Biochemist: The target is large ribosomal subunit protein uL13 from the DPANN group: MNNQIIIDASNTVLGRLASYVAKQALLGKSVIILNCDDVLITGNRKNIYLEYRTNVTRGGSGLKGPKIPRKSTERYVKRTVRGMLSHKQQRGRDALNRIRCYSQIPQEYVQSSKTTLPRQISHASLKLSELLREA

The starting minibinder is: SREERREFIFQALLNVYKDFMEFRAKEAGLSKEVLREAIEEFKRKARELFKEAKSPAELLMRMNEEAEKIMDEAIARNQ

In silico complex, binder last:
Amino acid sequence: MNNQIIIDASNTVLGRLASYVAKQALLGKSVIILNCDDVLITGNRKNIYLEYRTNVTRGGSGLKGPKIPRKSTERYVKRTVRGMLSHKQQRGRDALNRIRCYSQIPQEYVQSSKTTLPRQISHASLKLSELLREA
Amino acid sequence: SREERREFIFQALLNVYKDFMEFRAKEAGLSKEVLREAIEEFKRKARELFKEAKSPAELLMRMNEEAEKIMDEAIARNQ
């Protein structure tokens, strides 16, 4: 009866998230993806892990002056899933329409039970929101 | 350095789109050989996109489009 999955995507690698969501949507489930801002993109190259993490934390100095609005991370997550679904076929289009993405957690889902995916967090990663702010 | 950061981002995005292409190939029933060839084509074109893109966000979007195009063509040739 309840054919919906609500996913907390924080600290989840984008490729793994997108493939899981695509599979569930193709099975007919409605998928809600929360915290797209905190989805990860990871590198496994040994020579970049510490330098990158230092730069990310340095950018979090707290008080911010005029804020430039972030690009919508939910659009990029949904775009990645869209590419996996082969939108040229009706099956893929129907699956895409079953997916909703949110940058954070909207009020209506704050108290909902949320699924988390198995996480493989590398020492070198970047949040999707941080990627989108890069010049 | 800035160059090292750009290369990290590129390699991380390559990982995303390898997973993407593997998913597409599995769903379409493509052989591992066809997938391998598609991934090599993607890597070559992605490196060119990396040189042209003005930002990581642009790079992400263009790599997404290229991976989708390559897999659509590979699937069409093998059905």

Structural biologist: All structures and binding effects here are computed estimates, untested by experiment.

Biochemist: In binder helix 1, F8 rests against target G43, I48, A124 and S125, and F20 against target T80, G83 and M84. Is F8Q+F20Q likely to harm binding?

Structural biologist: Yes, it is predicted to be very harmful. Q8 only grazes target I48, although Q20 still meets G83 and M84 and hydrogen-bonds to the T80 backbone. Polar glutamine probably replaces aromatic packing poorly, but neither mutation is isolated.

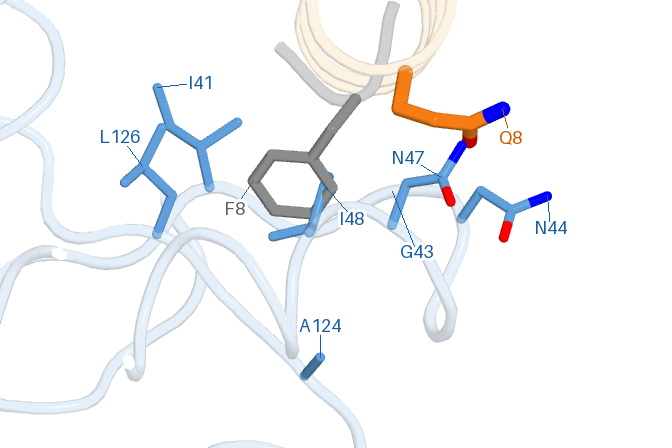
F8Q near target G43, I48 and A124, with the old side chain gray, the new one orange and target residues blue. Here and below, any dashes link polar atoms that lie close in one sampled model; the text follows the consensus of the predictions, so the two can differ.

Biochemist: Binder E4, in helix 1, sits near the like-charged target E51, while F20 covers the patch around G83. Give me a call on E4D+F20A: keep, cut, or indifferent?

Structural biologist: Cut; predicted binding worsens. D4 brushes target Y52, and A20 retains only M84. Two hydrogen bonds to the target backbone disappear elsewhere. Alanine may leave the patch underfilled, though E4D could contribute.

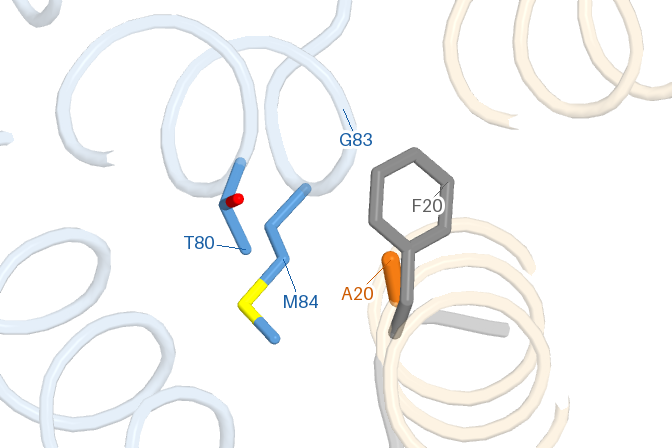
F20A beside target T80, G83 and M84.

Biochemist: Binder E27, in helix 1, skims target L26 and R91; E65, in helix 3, forms a salt bridge with target R79. Any binding benefit from E27W+E65D?

Structural biologist: None. It's a predicted liability. W27 lies against target L26, and D65 preserves the bridge, so the contacts don't explain the decline.

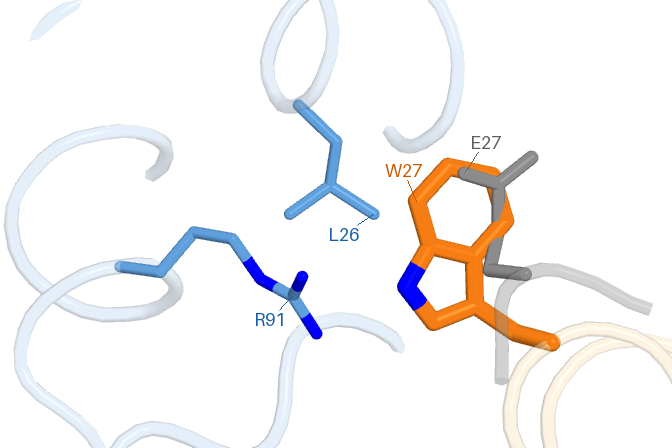
E27W beside target L26 and R91.

Biochemist: Binder F23 nestles among target S19, A22, K23 and M84. In helix 3, E68 pairs with target R82, touches G83 and hydrogen-bonds to H87. Up, down, or flat: how does F23I+E68D affect binding?

Structural biologist: Sharply down in the prediction, with no reliable placement of the binder. Both replacements are smaller and might fall short of their partners.

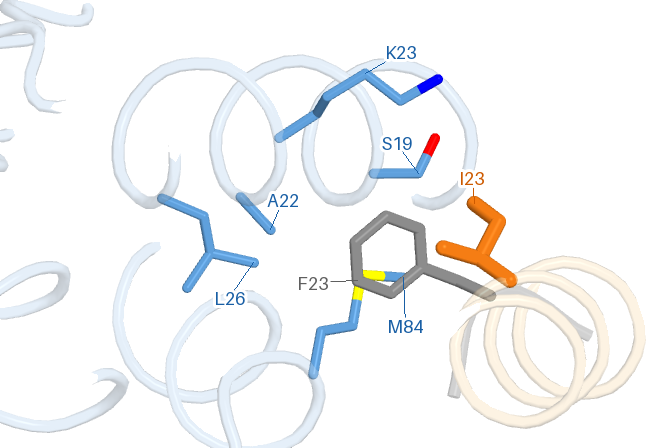
F23I overlaid on the parent pose, near target S19, A22, K23 and M84.

Biochemist: Binder K26, in helix 1, has no consistent target contact. Imagine a version differing from the parent sequence only by K26G. How would its affinity compare?

Structural biologist: Lower predicted affinity. G26 also lacks a steady partner, and binder E65 loses its bridge to target R79. Glycine's flexibility may destabilize the helix.

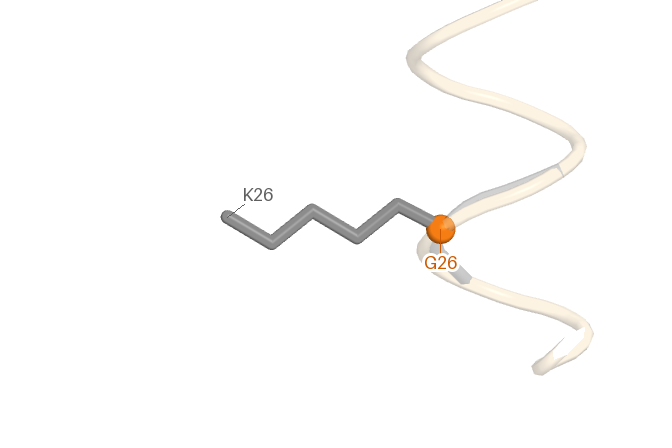
K26G, with the earlier binder overlaid on the new pose.

Biochemist: Binder R5, in helix 1, touches target Y52 and bridges to E134; A57, in helix 3, meets target L132. Is R5H+A57E likely to be harmful?

Structural biologist: Yes, severe harm is expected, and no trustworthy complex emerges. Histidine may forfeit the salt bridge, while glutamate would put charge beside a leucine; their effects can't be separated.

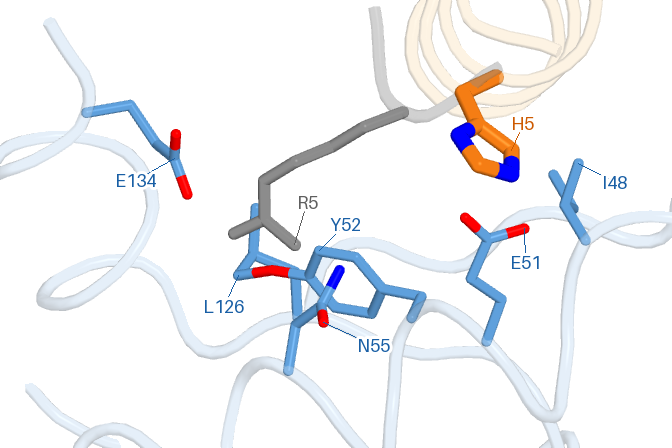
R5H overlaid on the parent pose, near target Y52 and E134.

Biochemist: Binder Q11, in helix 1, has no regular partner on the target. Keep, cut, or indifferent on Q11E?

Structural biologist: Keep; predicted binding improves. E11 forms a salt bridge with target R45, so charge pairing at almost unchanged size probably explains the gain. Q11E joins the parent sequence.

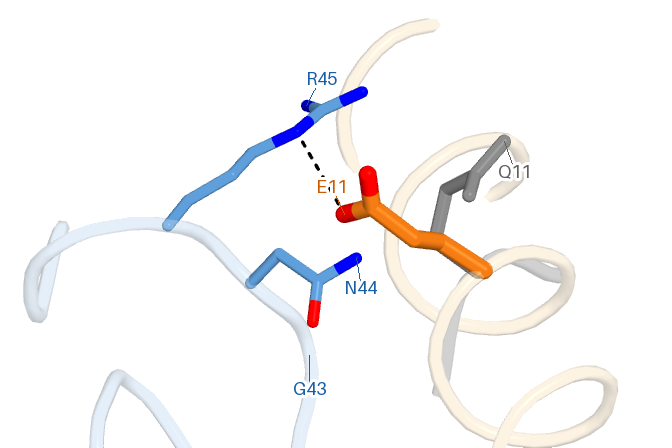
Q11E beside target G43, N44 and R45.

Biochemist: Binder Y17, also in helix 1, only brushes target T80. Any benefit from Y17R?

Structural biologist: None. It's a major predicted liability, leaving the binding mode uncertain. So slight a contact doesn't explain that; perhaps tyrosine supports the binder's own fold.

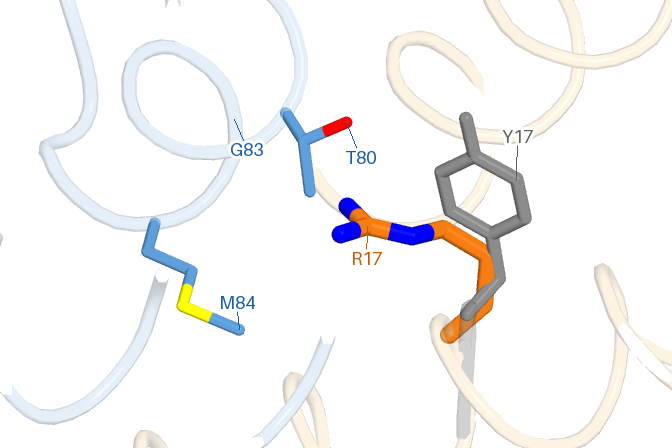
Y17R near target T80, G83 and M84.

Biochemist: Further along that helix, R24 hydrogen-bonds to the target's G83 backbone and leans on M84. Up, down, or flat for R24N?

Structural biologist: Far down, by prediction, without a dependable bound arrangement. Asparagine can donate hydrogen bonds but probably lacks arginine's reach.

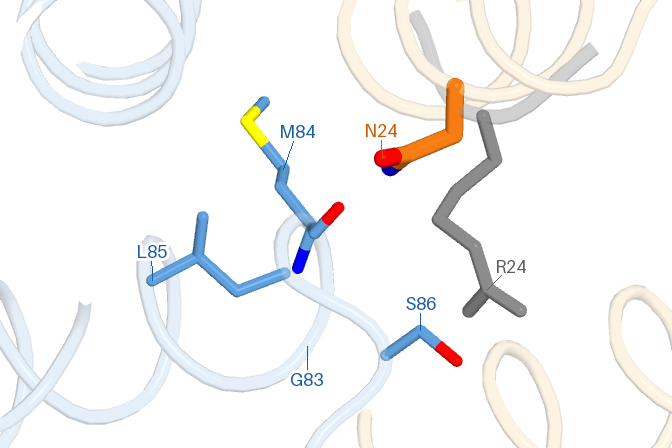
R24N overlaid on the parent pose, near target G83 and M84.

Biochemist: Binder R5 now lies against target E134 and forms a salt bridge with it. With R5L as the only mutation, how would affinity compare?

Structural biologist: Lower than the parent's, as modeled. L5 still touches target E134 but cannot pair with its charge, which likely matters. Binder E27 also loses a bridge to target K23.

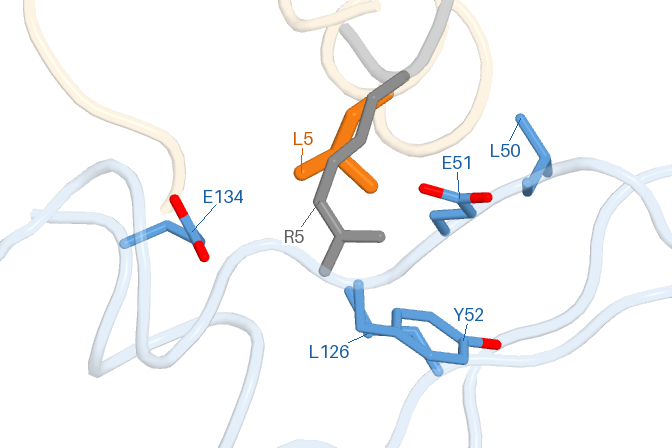
R5L near target Y52, L126 and E134.

Biochemist: In the current parent, binder E68 bridges to target R79 and hydrogen-bonds to H87. Is E68A likely to hurt binding?

Structural biologist: Yes, harm is predicted. A68 makes no lasting contact, and binder D72 loses its bridge to target K88. This basic region seems to favor an acidic partner.

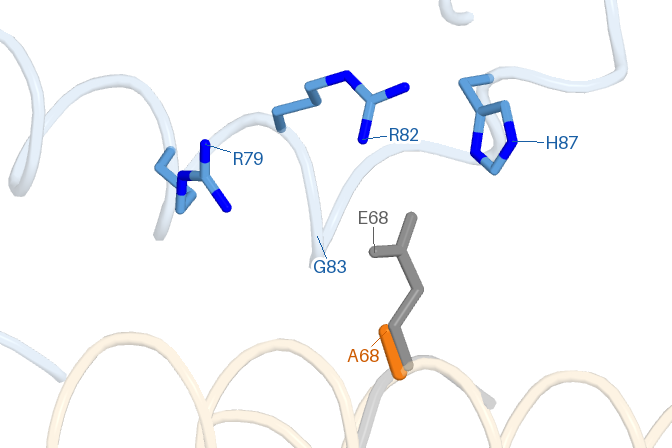
E68A near target R79, R82, G83 and H87.

Biochemist: Binder F8 now sits against target G43, L50, A124 and S125, and D19, on the same helix, against target G15. Your call on F8L+D19E: keep, cut, or indifferent?

Structural biologist: Cut; computed binding worsens greatly. L8 meets target I48 instead, while E19 merely skims V13, G15 and R16. Hydrophobicity alone may not replace the ring, though D19E could share responsibility.

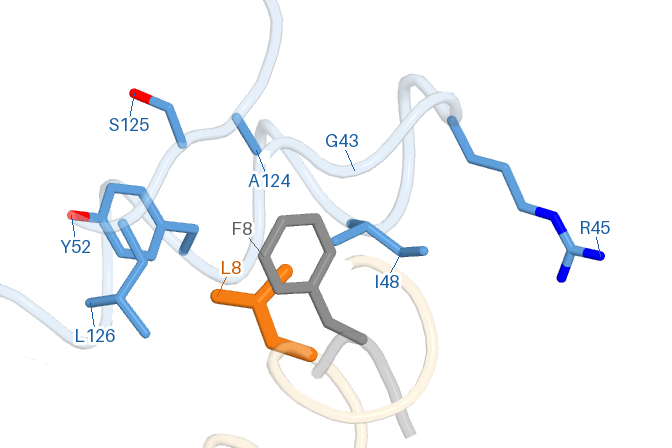
F8L near target G43, I48, A124 and S125.

Biochemist: Binder R24 holds target G83 and M84, while A57 lightly touches target Y76, L131 and L132. Any benefit from R24Y+A57Q?

Structural biologist: None; a large loss is predicted, and this candidate has no convincing docked position. Losing arginine's backbone hydrogen bond would fit R24N too, but A57Q may also matter.

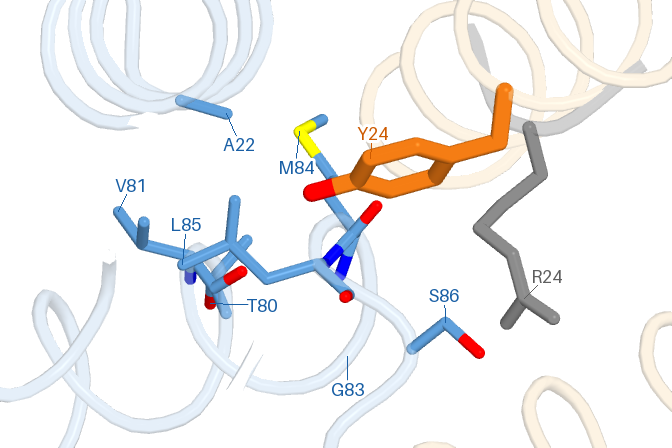
R24Y overlaid on the parent pose, near target G83 and M84.

Biochemist: In binder helix 3, M61 rests on target Y76 and R79, and N64 hydrogen-bonds to that arginine. Up, down, or flat for M61V+N64Q?

Structural biologist: Up, in the prediction. V61 keeps both contacts. Q64 retains the hydrogen bond to target R79, adds one to its backbone and packs against it. Glutamine's extra reach may help, though neither mutation is tested alone. Both enter the parent sequence.

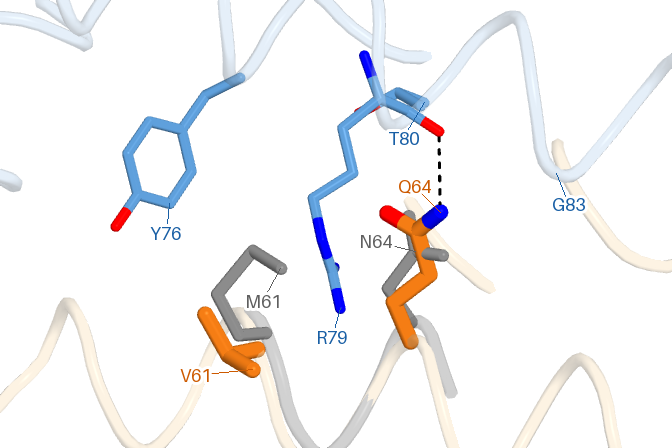
M61V+N64Q near target Y76, R79, T80 and G83.

Biochemist: Binder E68 now rests against target G83. Imagine changing only that residue, with E68L. How would affinity compare?

Structural biologist: Much lower predicted affinity, with no credible pose. As with E68A, removing charge near basic target residues may hurt, though the G83 contact alone doesn't explain the severity.

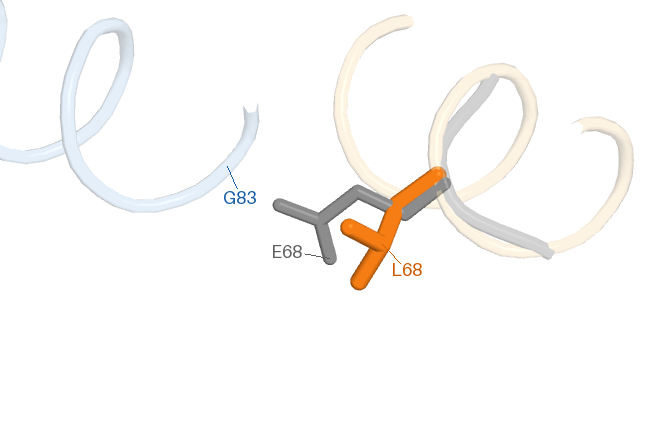
E68L overlaid on the parent pose, beside target G83.

Biochemist: Binder E4 now just grazes target R45. Is E4A likely to be harmful?

Structural biologist: No, it is predicted to be neutral. A4 has no persistent contact, suggesting that glutamate contributes little here. The parent sequence keeps E4.

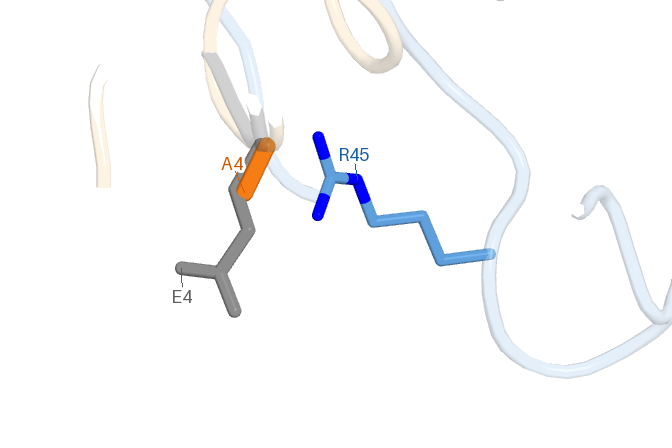
E4A near target R45, with the earlier binder overlaid on the new pose.

Biochemist: Which candidate is best overall?

Structural biologist: Q11E+M61V+N64Q, with a confidently modeled interface and better predicted binding than the start: SREERREFIFEALLNVYKDFMEFRAKEAGLSKEVLREAIEEFKRKARELFKEAKSPAELLVRMQEEAEKIMDEAIARNQ

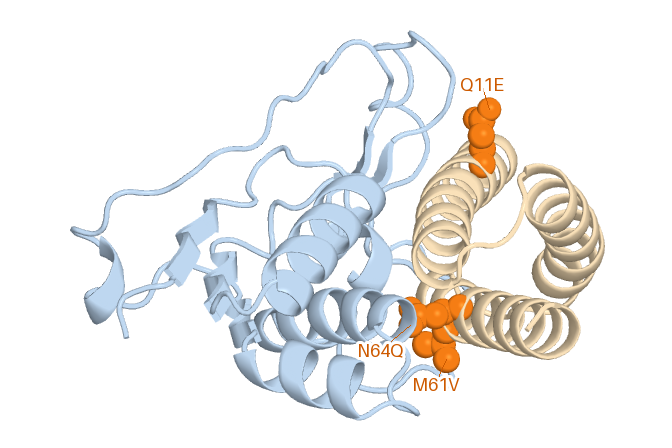
The final complex, with the target pale blue, the binder pale orange and mutated side chains as orange spheres.

Biochemist: What does this target want from a binder?

Structural biologist: The predictions favor aromatic packing along helix 1: F8 against target G43, L50, A124 and S125, F20 against target G83 and M84, and F23 around target A22 and M84. Evidence for each ring comes from paired mutations. Around them, the favored polar residues are R5 for target E134, E11 for target R45, and a long R24 reaching the target's G83 backbone.

On helix 3, they favor V61 with Q64 at target Y76 and R79, and glutamate at 68. Binder E65 and D72 supply acidic partners for target R79 and K88. The predictions argue against shrinking the rings, replacing R5 or R24, or removing E68's charge. They also disfavor arginine at binder position 17 and glycine at 26, even though those sites make little contact with the target.